# Side-chain swaps in a minibinder against a cupin protein

The target was a mannose-6-phosphate isomerase-like protein of the cupin superfamily, from Alphaproteobacteria.

Target sequence: MDDTTPGQDAKTAKASANAPRSSDTIRHPLMDVAARLSREAPFETVFESPEVSIELYAPVGADMQKPHDRDELYIIASGEGTFSRGDELVPFAQGDLLFVPAHVPHRFETFSDDFRTWVIFYGDKRGK

Starting binder sequence: QLPLSLRLSPAERAAFRRLQRRIRAEYDKLAAAGEEDDPEGYERYVRFVQQAWREFFRAIRESRRQ

Predicted complex (target, then binder):
């Protein structure tokens, strides 16, 4: 496991020096991962490597995230709502893919109670 | 609700940017007070955000209707 990917954002996917890579687990059932989330920890990292981090994210009430220093993809696992990227606003629904470049402000602005999304942070951390 | 079209006019985009600044300012107040993990503070912020979005979409619908 490469420990060269420190801190990814303010809501922070877990960083773990010397932890085994999550890739030894093939299947992460959505509802099992979701059951471990809470308002206080609305995310859980299921895979971590030097160039890719994957988490399940399910904000409660409001999305309080800040711009990240890696590109990211969202794959909507359940629910629907509206999403902002910069000054663009779009609807989303289950199954949609959303892309956000590093450092671009973004947020899930409105969302259903059952909203859950996989988040893939990828590439090298980018300085700003 | 999800509008059929979210293509914003220049005036609507300006209103959207103002809304984003208001939401950020409200979050910063919560954080400065150390209330991010306080249930009452958090719920107050959530209500503010949800109400602000309801007002924004209402204003868009009314403006487009003339």
């Amino acid at each position: 496991m490469d420990d060269t990917t420190p801190g990814q954002d303010a809501k922070t996917a877990k960083a773990s020096a010397n932890a085994p890579r999550s890739s030894d687990t093939i299947r992460h059932p959505l509802m099992d991962v979701a059951a471990r989330l809470s308002r206080e920890a609305p995310f859980e990292t299921v895979f971590e490597s030097p160039e890719v981090s994957i988490e399940l994210y399910a904000p409660v009430g409001a999305d309080m995230q800040k711009p990240h220093d890696r590109d990211e993809l969202y794959i909507i696992a359940s629910g629907e709502g509206t999403f902002s990227r910069g000054d663009e606003l779009v609807p989303f629904a289950q199954g949609d893919l959303l892309f956000v470049p590093a450092h671009v402000p973004h947020r899930f602005e409105t969302f259903s109670d059952d909203f859950r999304t996989w988040v893939i942070f990828y590439g090298d951390k980018r300085g700003k | 609700q999800l509008p059929l079209s979210l293509r914003l006019s220049p005036a609507e985009r300006a209103a959207f940017r103002r809304l984003q600044r208001r939401i950020r300012a409200e979050y910063d107040k919560l954080a400065a007070a150390g209330e991010e993990d306080d249930p009452e503070g958090y719920e107050r912020y959530v209500r503010f955000v949800q109400q602000a979005w309801r007002e924004f979409f209402r204003a868009i619908r009314e403006s487009r209707r003339q």

All structures and changes in binding described here were computed by a structure prediction model, not measured.

## The binder's N-terminal loop and two helices

The first candidate carried threonine in place of the binder's Leu4 and was predicted to bind about as well as the starting design. The model had found no reliable placement for that design, and the new threonine made no consistent contact with the target. The starting design remained the parent sequence, the running best on which each candidate was built.

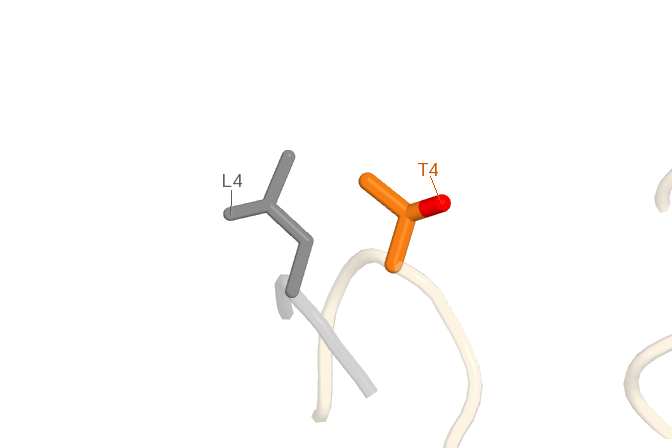
Threonine in place of Leu4, with the old side chain gray and the new one orange; target residues, blue in these close-ups, are too distant to appear here. Each close-up shows one of several predicted models, with close polar atoms joined by dashes; the discussion ignores those that don't recur across predictions.

Lysine in place of Arg24, phenylalanine in place of Tyr42 and tyrosine in place of Gln50 were together predicted to weaken binding. Neither parent nor candidate docked convincingly, so no contact could explain the decline, and the swaps were dropped.

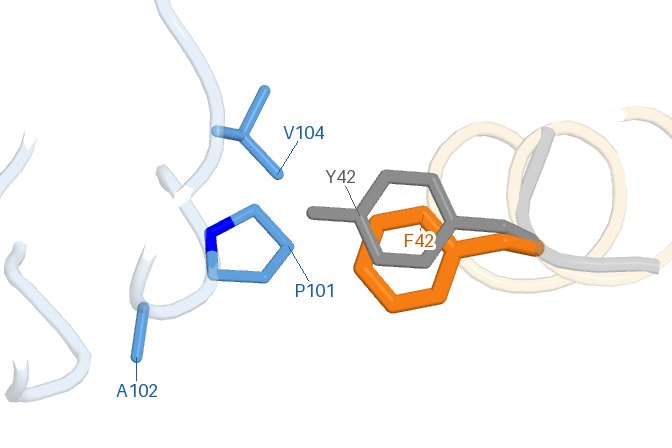
Phenylalanine in place of Tyr42, shown with the target's Pro101, Ala102 and Val104.

The next candidate had isoleucine in place of Leu6, tryptophan in place of Ile23, valine in place of Tyr45 and leucine in place of Val46. It was a poorer predicted binder and was set aside. These swaps reshaped hydrophobic side chains in the loop and both helices, but the binder's position on the target stayed uncertain.

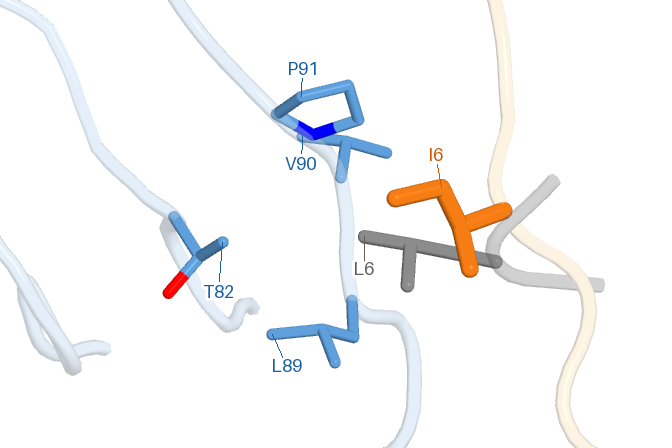
Isoleucine in place of Leu6, shown with the target's Thr82, Leu89, Val90 and Pro91.

With asparagine in place of Leu2, isoleucine in place of Arg13 and alanine in place of Val46, the binder was less likely to bind, by the model. Once more there was no dependable complex from which to read a cause, and the parent sequence stood.

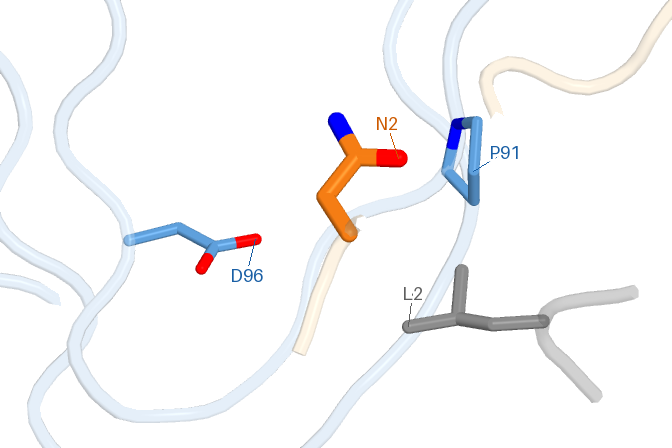
Asparagine in place of Leu2, shown with the target's Pro91 and Asp96.

Phenylalanine in place of Leu2, lysine in place of Gln20 and arginine in place of Tyr42 gave a candidate that was predicted to bind better. A defined interface now appeared. Lys20, on the first helix, formed a salt bridge with the target's Asp87 and a hydrogen bond to the backbone of its Gly86. Arg42, on the second helix, lay against the target's Met64, though near the like charge of its Arg39, while Phe2 found no regular partner. The new charge pair may have helped anchor the binder, but no swap was tested alone. All three entered the parent sequence.

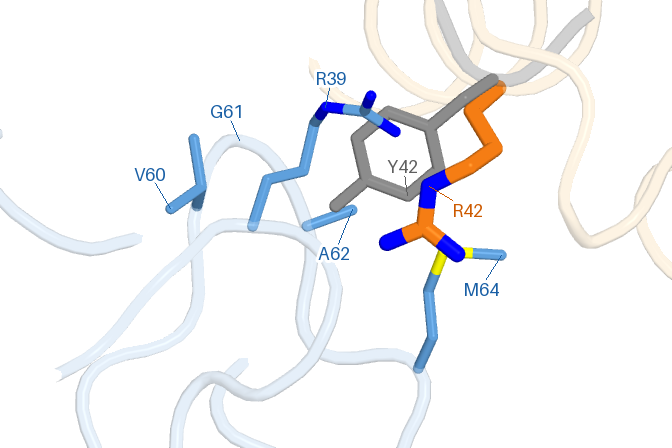
Arginine in place of Tyr42, shown with the target's Arg39, Val60, Gly61, Ala62 and Met64.

## Contacts with the target's strands around Thr82 and Leu89

Threonine in place of Leu4, tried again on this parent, was predicted to strengthen binding. Old and new side chains alike only grazed the target's Pro91. Nearby, however, the binder's Phe2 gained packing against the target's Thr110, Phe111 and Ser112, while the binder's Leu6 lost its contact with the target's Val90. The benefit was therefore probably indirect, arising from how the loop settled. Thr4 was carried forward.

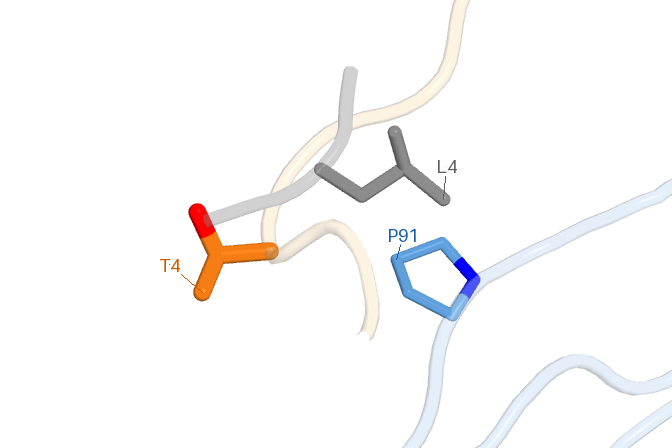
Threonine in place of Leu4, shown with the target's Pro91.

A candidate combining tyrosine in place of Arg13 with isoleucine in place of each of Phe16, Tyr27 and Arg42 was predicted to bind far worse. In the parent, Arg13 had hydrogen-bonded to the backbone of the target's Asp87, Phe16 had covered the target's Ser84, Asp87 and Leu89, and the other two had rested on its Met64. With both ends of the interface altered, the model could no longer place the binder reliably, and the candidate was discarded.

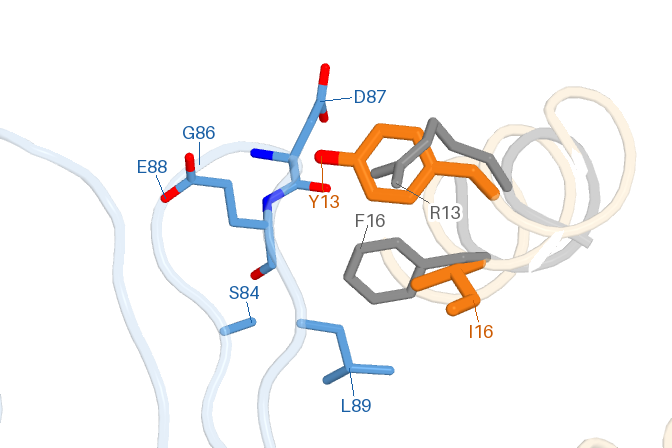
Isoleucine in place of Phe16 and tyrosine in place of Arg13, shown with the target's Ser84 and Gly86 to Leu89.

Asparagine in place of Phe2 made a poorer predicted binder. The ring had lain across the target's Glu80, Gly81, Thr110, Phe111 and Ser112, whereas the small polar amide held no lasting contact. The binder's Pro3 also left the target's Thr82. A hydrophobic side chain seemed better able to hold this end of the loop down, and Phe2 stayed.

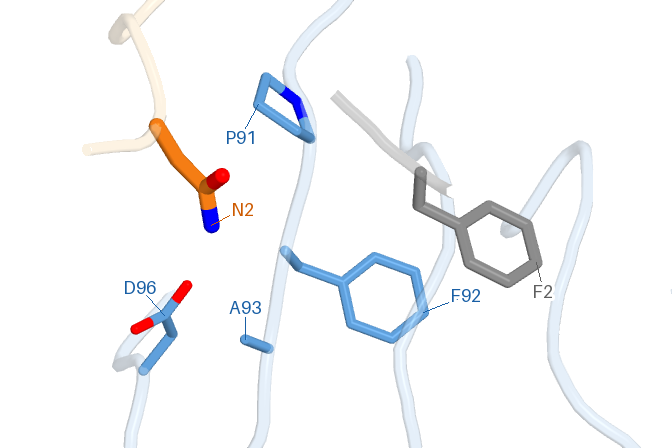
Asparagine in place of Phe2, shown with the target's Pro91, Phe92, Ala93 and Asp96.

Methionine in place of Leu8 was predicted to weaken binding sharply. Leucine had packed against the target's Leu89, which methionine only brushed, and the binder's Phe2 and Pro3 lost contact with the target's Ser112 and Thr82, respectively. Both side chains are hydrophobic, so shape was the likelier cause: branched leucine may have seated the loop more firmly than flexible methionine. Leucine was retained.

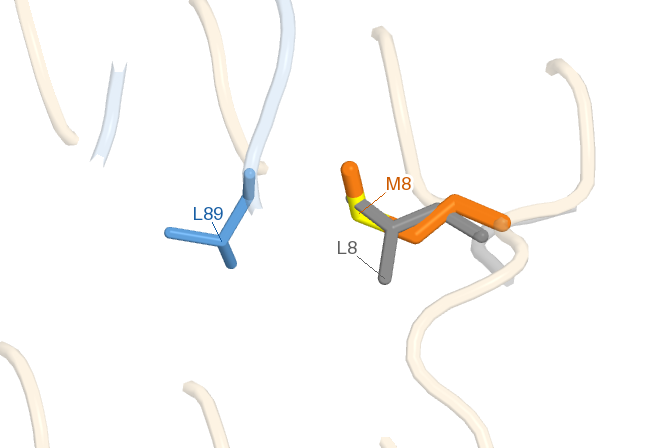
Methionine in place of Leu8, shown with the target's Leu89.

## The Met64 loop and the neighbouring strands

With aspartate in place of Tyr45, on the second helix, the binder was far less likely to bind, by the model. Tyrosine had packed against the target's Met64, but aspartate scarcely reached it. The binder's Arg42 also lost Met64 and its Pro3 lost the target's Thr82, although its Arg13 gained packing on the target's Asp87. A short, charged side chain was presumably a poor substitute for a ring beside methionine, and the swap was rejected.

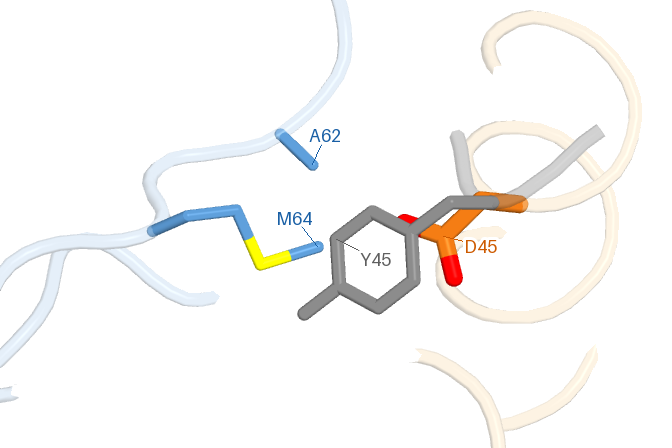
Aspartate in place of Tyr45, shown with the target's Ala62 and Met64.

Isoleucine in place of Pro3, tyrosine in place of Phe16 and histidine in place of Phe57 together gave a much poorer predicted binder. Pro3 and Phe57 had both touched the target's Thr82, and Phe16 had lain over its Ser84, Asp87 and Leu89. The candidate had no well-defined position on the target and was dropped. Making two nonpolar rings more polar may have been costly, but that could not be separated from removing the proline.

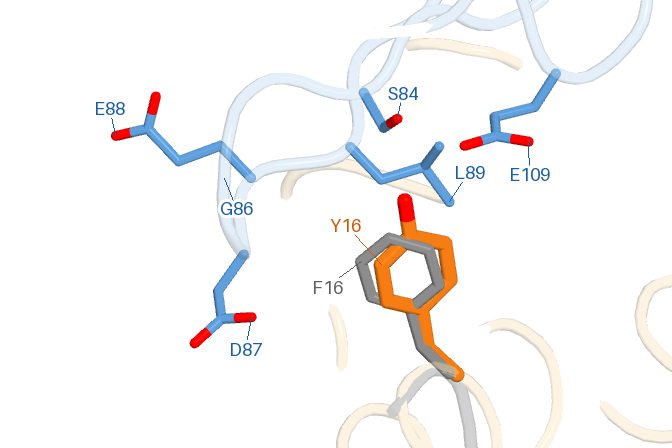
Tyrosine in place of Phe16, shown with the target's Ser84, Gly86 to Leu89 and Glu109.

Tyrosine in place of Arg42, a return to the starting residue, was predicted to bind worse. Tyrosine kept arginine's contact with the target's Met64, added packing on its Arg39 and hydrogen-bonded to the backbone of its Val60. Meanwhile, the binder's Gln50 lost a hydrogen bond to the backbone of the target's Gly61. This exchange did not clearly explain the outcome, and the parent sequence kept Arg42.

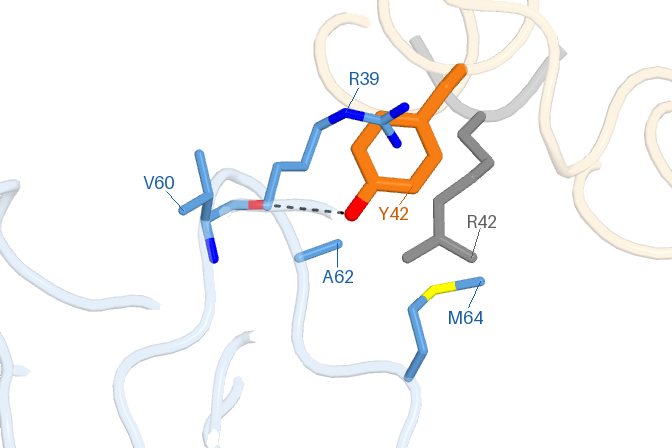
Tyrosine in place of Arg42, shown with the target's Arg39, Val60, Ala62 and Met64.

Glutamate in place of Tyr27, on the first helix, yielded a better predicted binder. Like tyrosine, it packed against the target's Met64, but it also formed salt bridges with the target's Lys66 and Arg107. Its methylene groups could evidently lie along the methionine while its carboxylate met the two positive charges, which probably outweighed the loss of Met64 contact by the binder's Arg42. Glu27 joined the parent sequence.

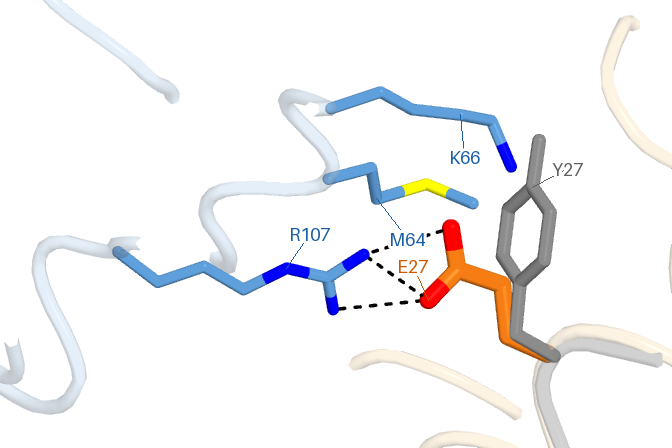
Glutamate in place of Tyr27, shown with the target's Met64, Lys66 and Arg107.

Valine in place of Pro3, methionine in place of Phe16, isoleucine in place of Glu27 and phenylalanine in place of Leu30 were jointly predicted to weaken binding greatly. Ile27 could form neither salt bridge and only skimmed the target's Arg107. Met16 kept the target's Asp87 and Leu89 but lost its Ser84, Val3 left its Thr82, and Phe30 gave up a marginal contact with its Met64. Elsewhere, the binder's Lys20 lost its salt bridge and its Tyr45 a hydrogen bond, while its Trp53 gained a hydrogen bond to the target's Glu109. The lost charge pairs were a plausible cause among several, and none of the swaps was kept.

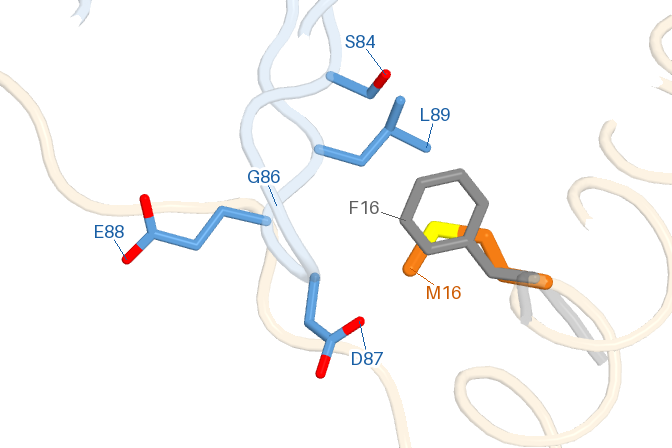
Methionine in place of Phe16, shown with the target's Ser84 and Gly86 to Leu89.

Valine in place of Tyr45, this time alone, left the binder less likely to bind, by the model. In this parent, tyrosine packed against the target's Ala62 and Met64 and hydrogen-bonded to its Arg107; valine kept only Met64. Together with the aspartate result, this suggested that the position needed reach as well as nonpolar surface. Tyr45 remained.

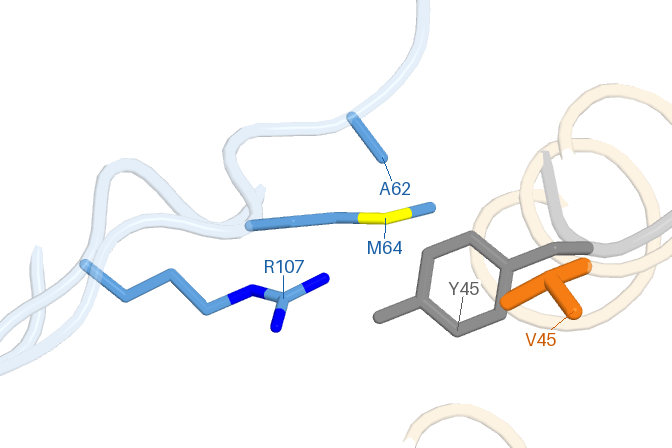
Valine in place of Tyr45, shown with the target's Ala62, Met64 and Arg107.

## Aromatic and charged residues across the interface

Another candidate had isoleucine in place of Leu8, aspartate in place of Phe16, valine in place of Tyr45 and lysine in place of Trp53. It was predicted to bind far worse and was discarded. Leu8, Phe16 and Trp53 had all packed against the target's Leu89, with Trp53 also covering its Glu109 and Thr110. Putting charges where two rings had been probably disrupted this hydrophobic cluster, although Val45 had already been unfavorable alone. No credible docking arrangement remained.

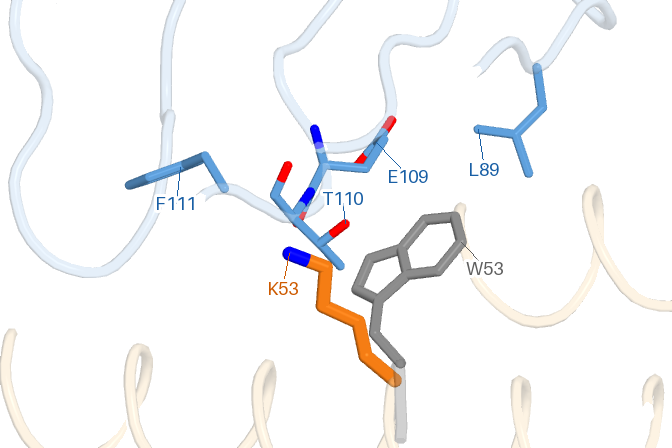
Lysine in place of Trp53, shown with the target's Leu89, Glu109, Thr110 and Phe111.

Leucine in place of Phe2, glutamine in place of Arg24, leucine in place of Glu35 and tyrosine in place of Arg42 were together predicted to strengthen binding. Leu2 traded the ring's broad contact for packing on the target's Thr82. Gln24 just reached the target's Arg107, and position 35 still had no consistent partner. Tyr42 removed a positive charge from beside the target's Arg39, packed against that residue and Met64, and hydrogen-bonded to the target backbone at Val60 and Ala62.

Other binder residues shifted too. Leu6 regained the target's Val90, Arg17 lost packing on the target's Asp87, and Lys20 left the target's Gly86 and Asp87 for a salt bridge with its Glu109. Since Tyr42 alone had been unfavorable in an earlier parent, its value probably depended on the surrounding sequence, and no single swap could be credited. All four were carried forward.

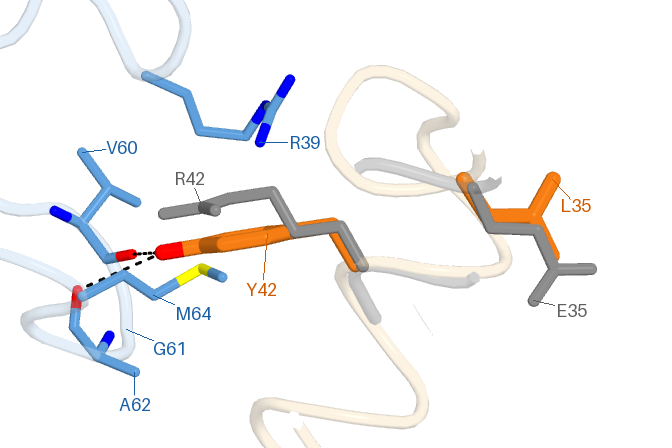
Tyrosine in place of Arg42 and leucine in place of Glu35, shown with the target's Arg39, Val60, Gly61, Ala62 and Met64.

With lysine in place of Arg17, tyrosine in place of Lys20, histidine in place of Asp37 and glutamine in place of Tyr42, the candidate was a far poorer predicted binder. Arg17 had paired with the target's Asp87, Lys20 with its Glu109 and Ser84, and Asp37 had grazed its Arg39. Tyrosine could not supply Lys20's charge, nor glutamine Tyr42's ring, and either loss may have contributed. The binder's placement became uncertain, and the parent sequence was kept.

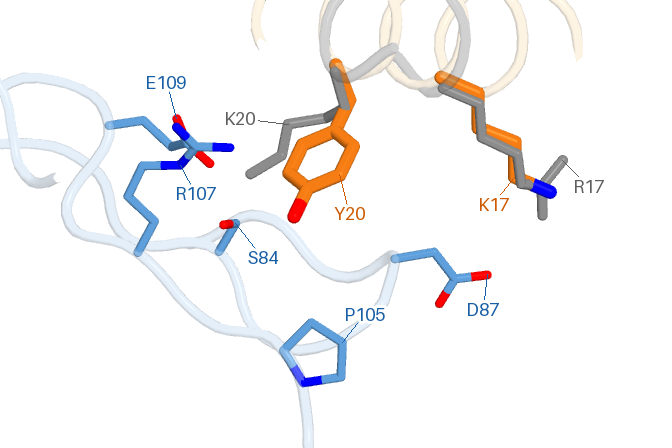
Tyrosine in place of Lys20 and lysine in place of Arg17, shown with the target's Ser84, Asp87, Pro105, Arg107 and Glu109.

## The interface as a whole

The best design was the parent sequence that contained Leu2, Gln24, Leu35 and Tyr42: QLPTSLRLSPAERAAFRRLKRRIQAEEDKLAAAGLEDDPEGYERYVRFVQQAWREFFRAIRESRRQ

It was predicted to bind far better than the starting design, with a confidently modelled interface. Positions 2 and 42 had returned to their original residues, leaving Thr4, Lys20, Gln24, Glu27 and Leu35 as the net changes.

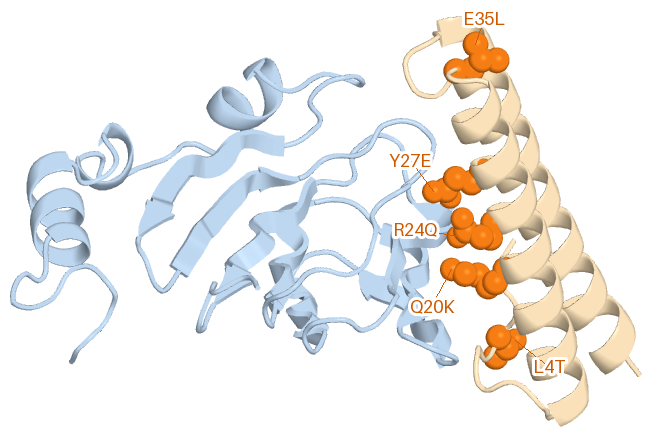
The final complex, with the target pale blue, the binder pale orange and the side chains that differ from the start as orange spheres.

The predictions favored hydrophobic cover for the target's strands around Thr82 and Leu89, supplied by the binder's Leu2, Leu6, Phe16, Trp53 and Phe57, with leucine preferred to methionine at position 8. At the target's Met64 loop, they favored a large aromatic residue at binder position 45. Tyr42 and Gln50 added hydrogen bonds to that loop's backbone, although tyrosine at position 42 was favored only alongside other swaps.

They also favored complementary charges around these patches. The clearest case was the binder's Glu27 facing the target's Lys66 and Arg107. On the target's acidic side, the binder's Arg13 and Arg17 engaged Asp87 and its Lys20 engaged Glu109, though none of these three was tested alone.

The swaps to avoid, by the model, were a small polar residue at position 2, methionine at position 8 and short side chains at position 45. More tentatively, because the evidence came from combined swaps, the predictions argued against replacing Phe16, Trp53 or Phe57, or removing the charges at positions 20 and 27.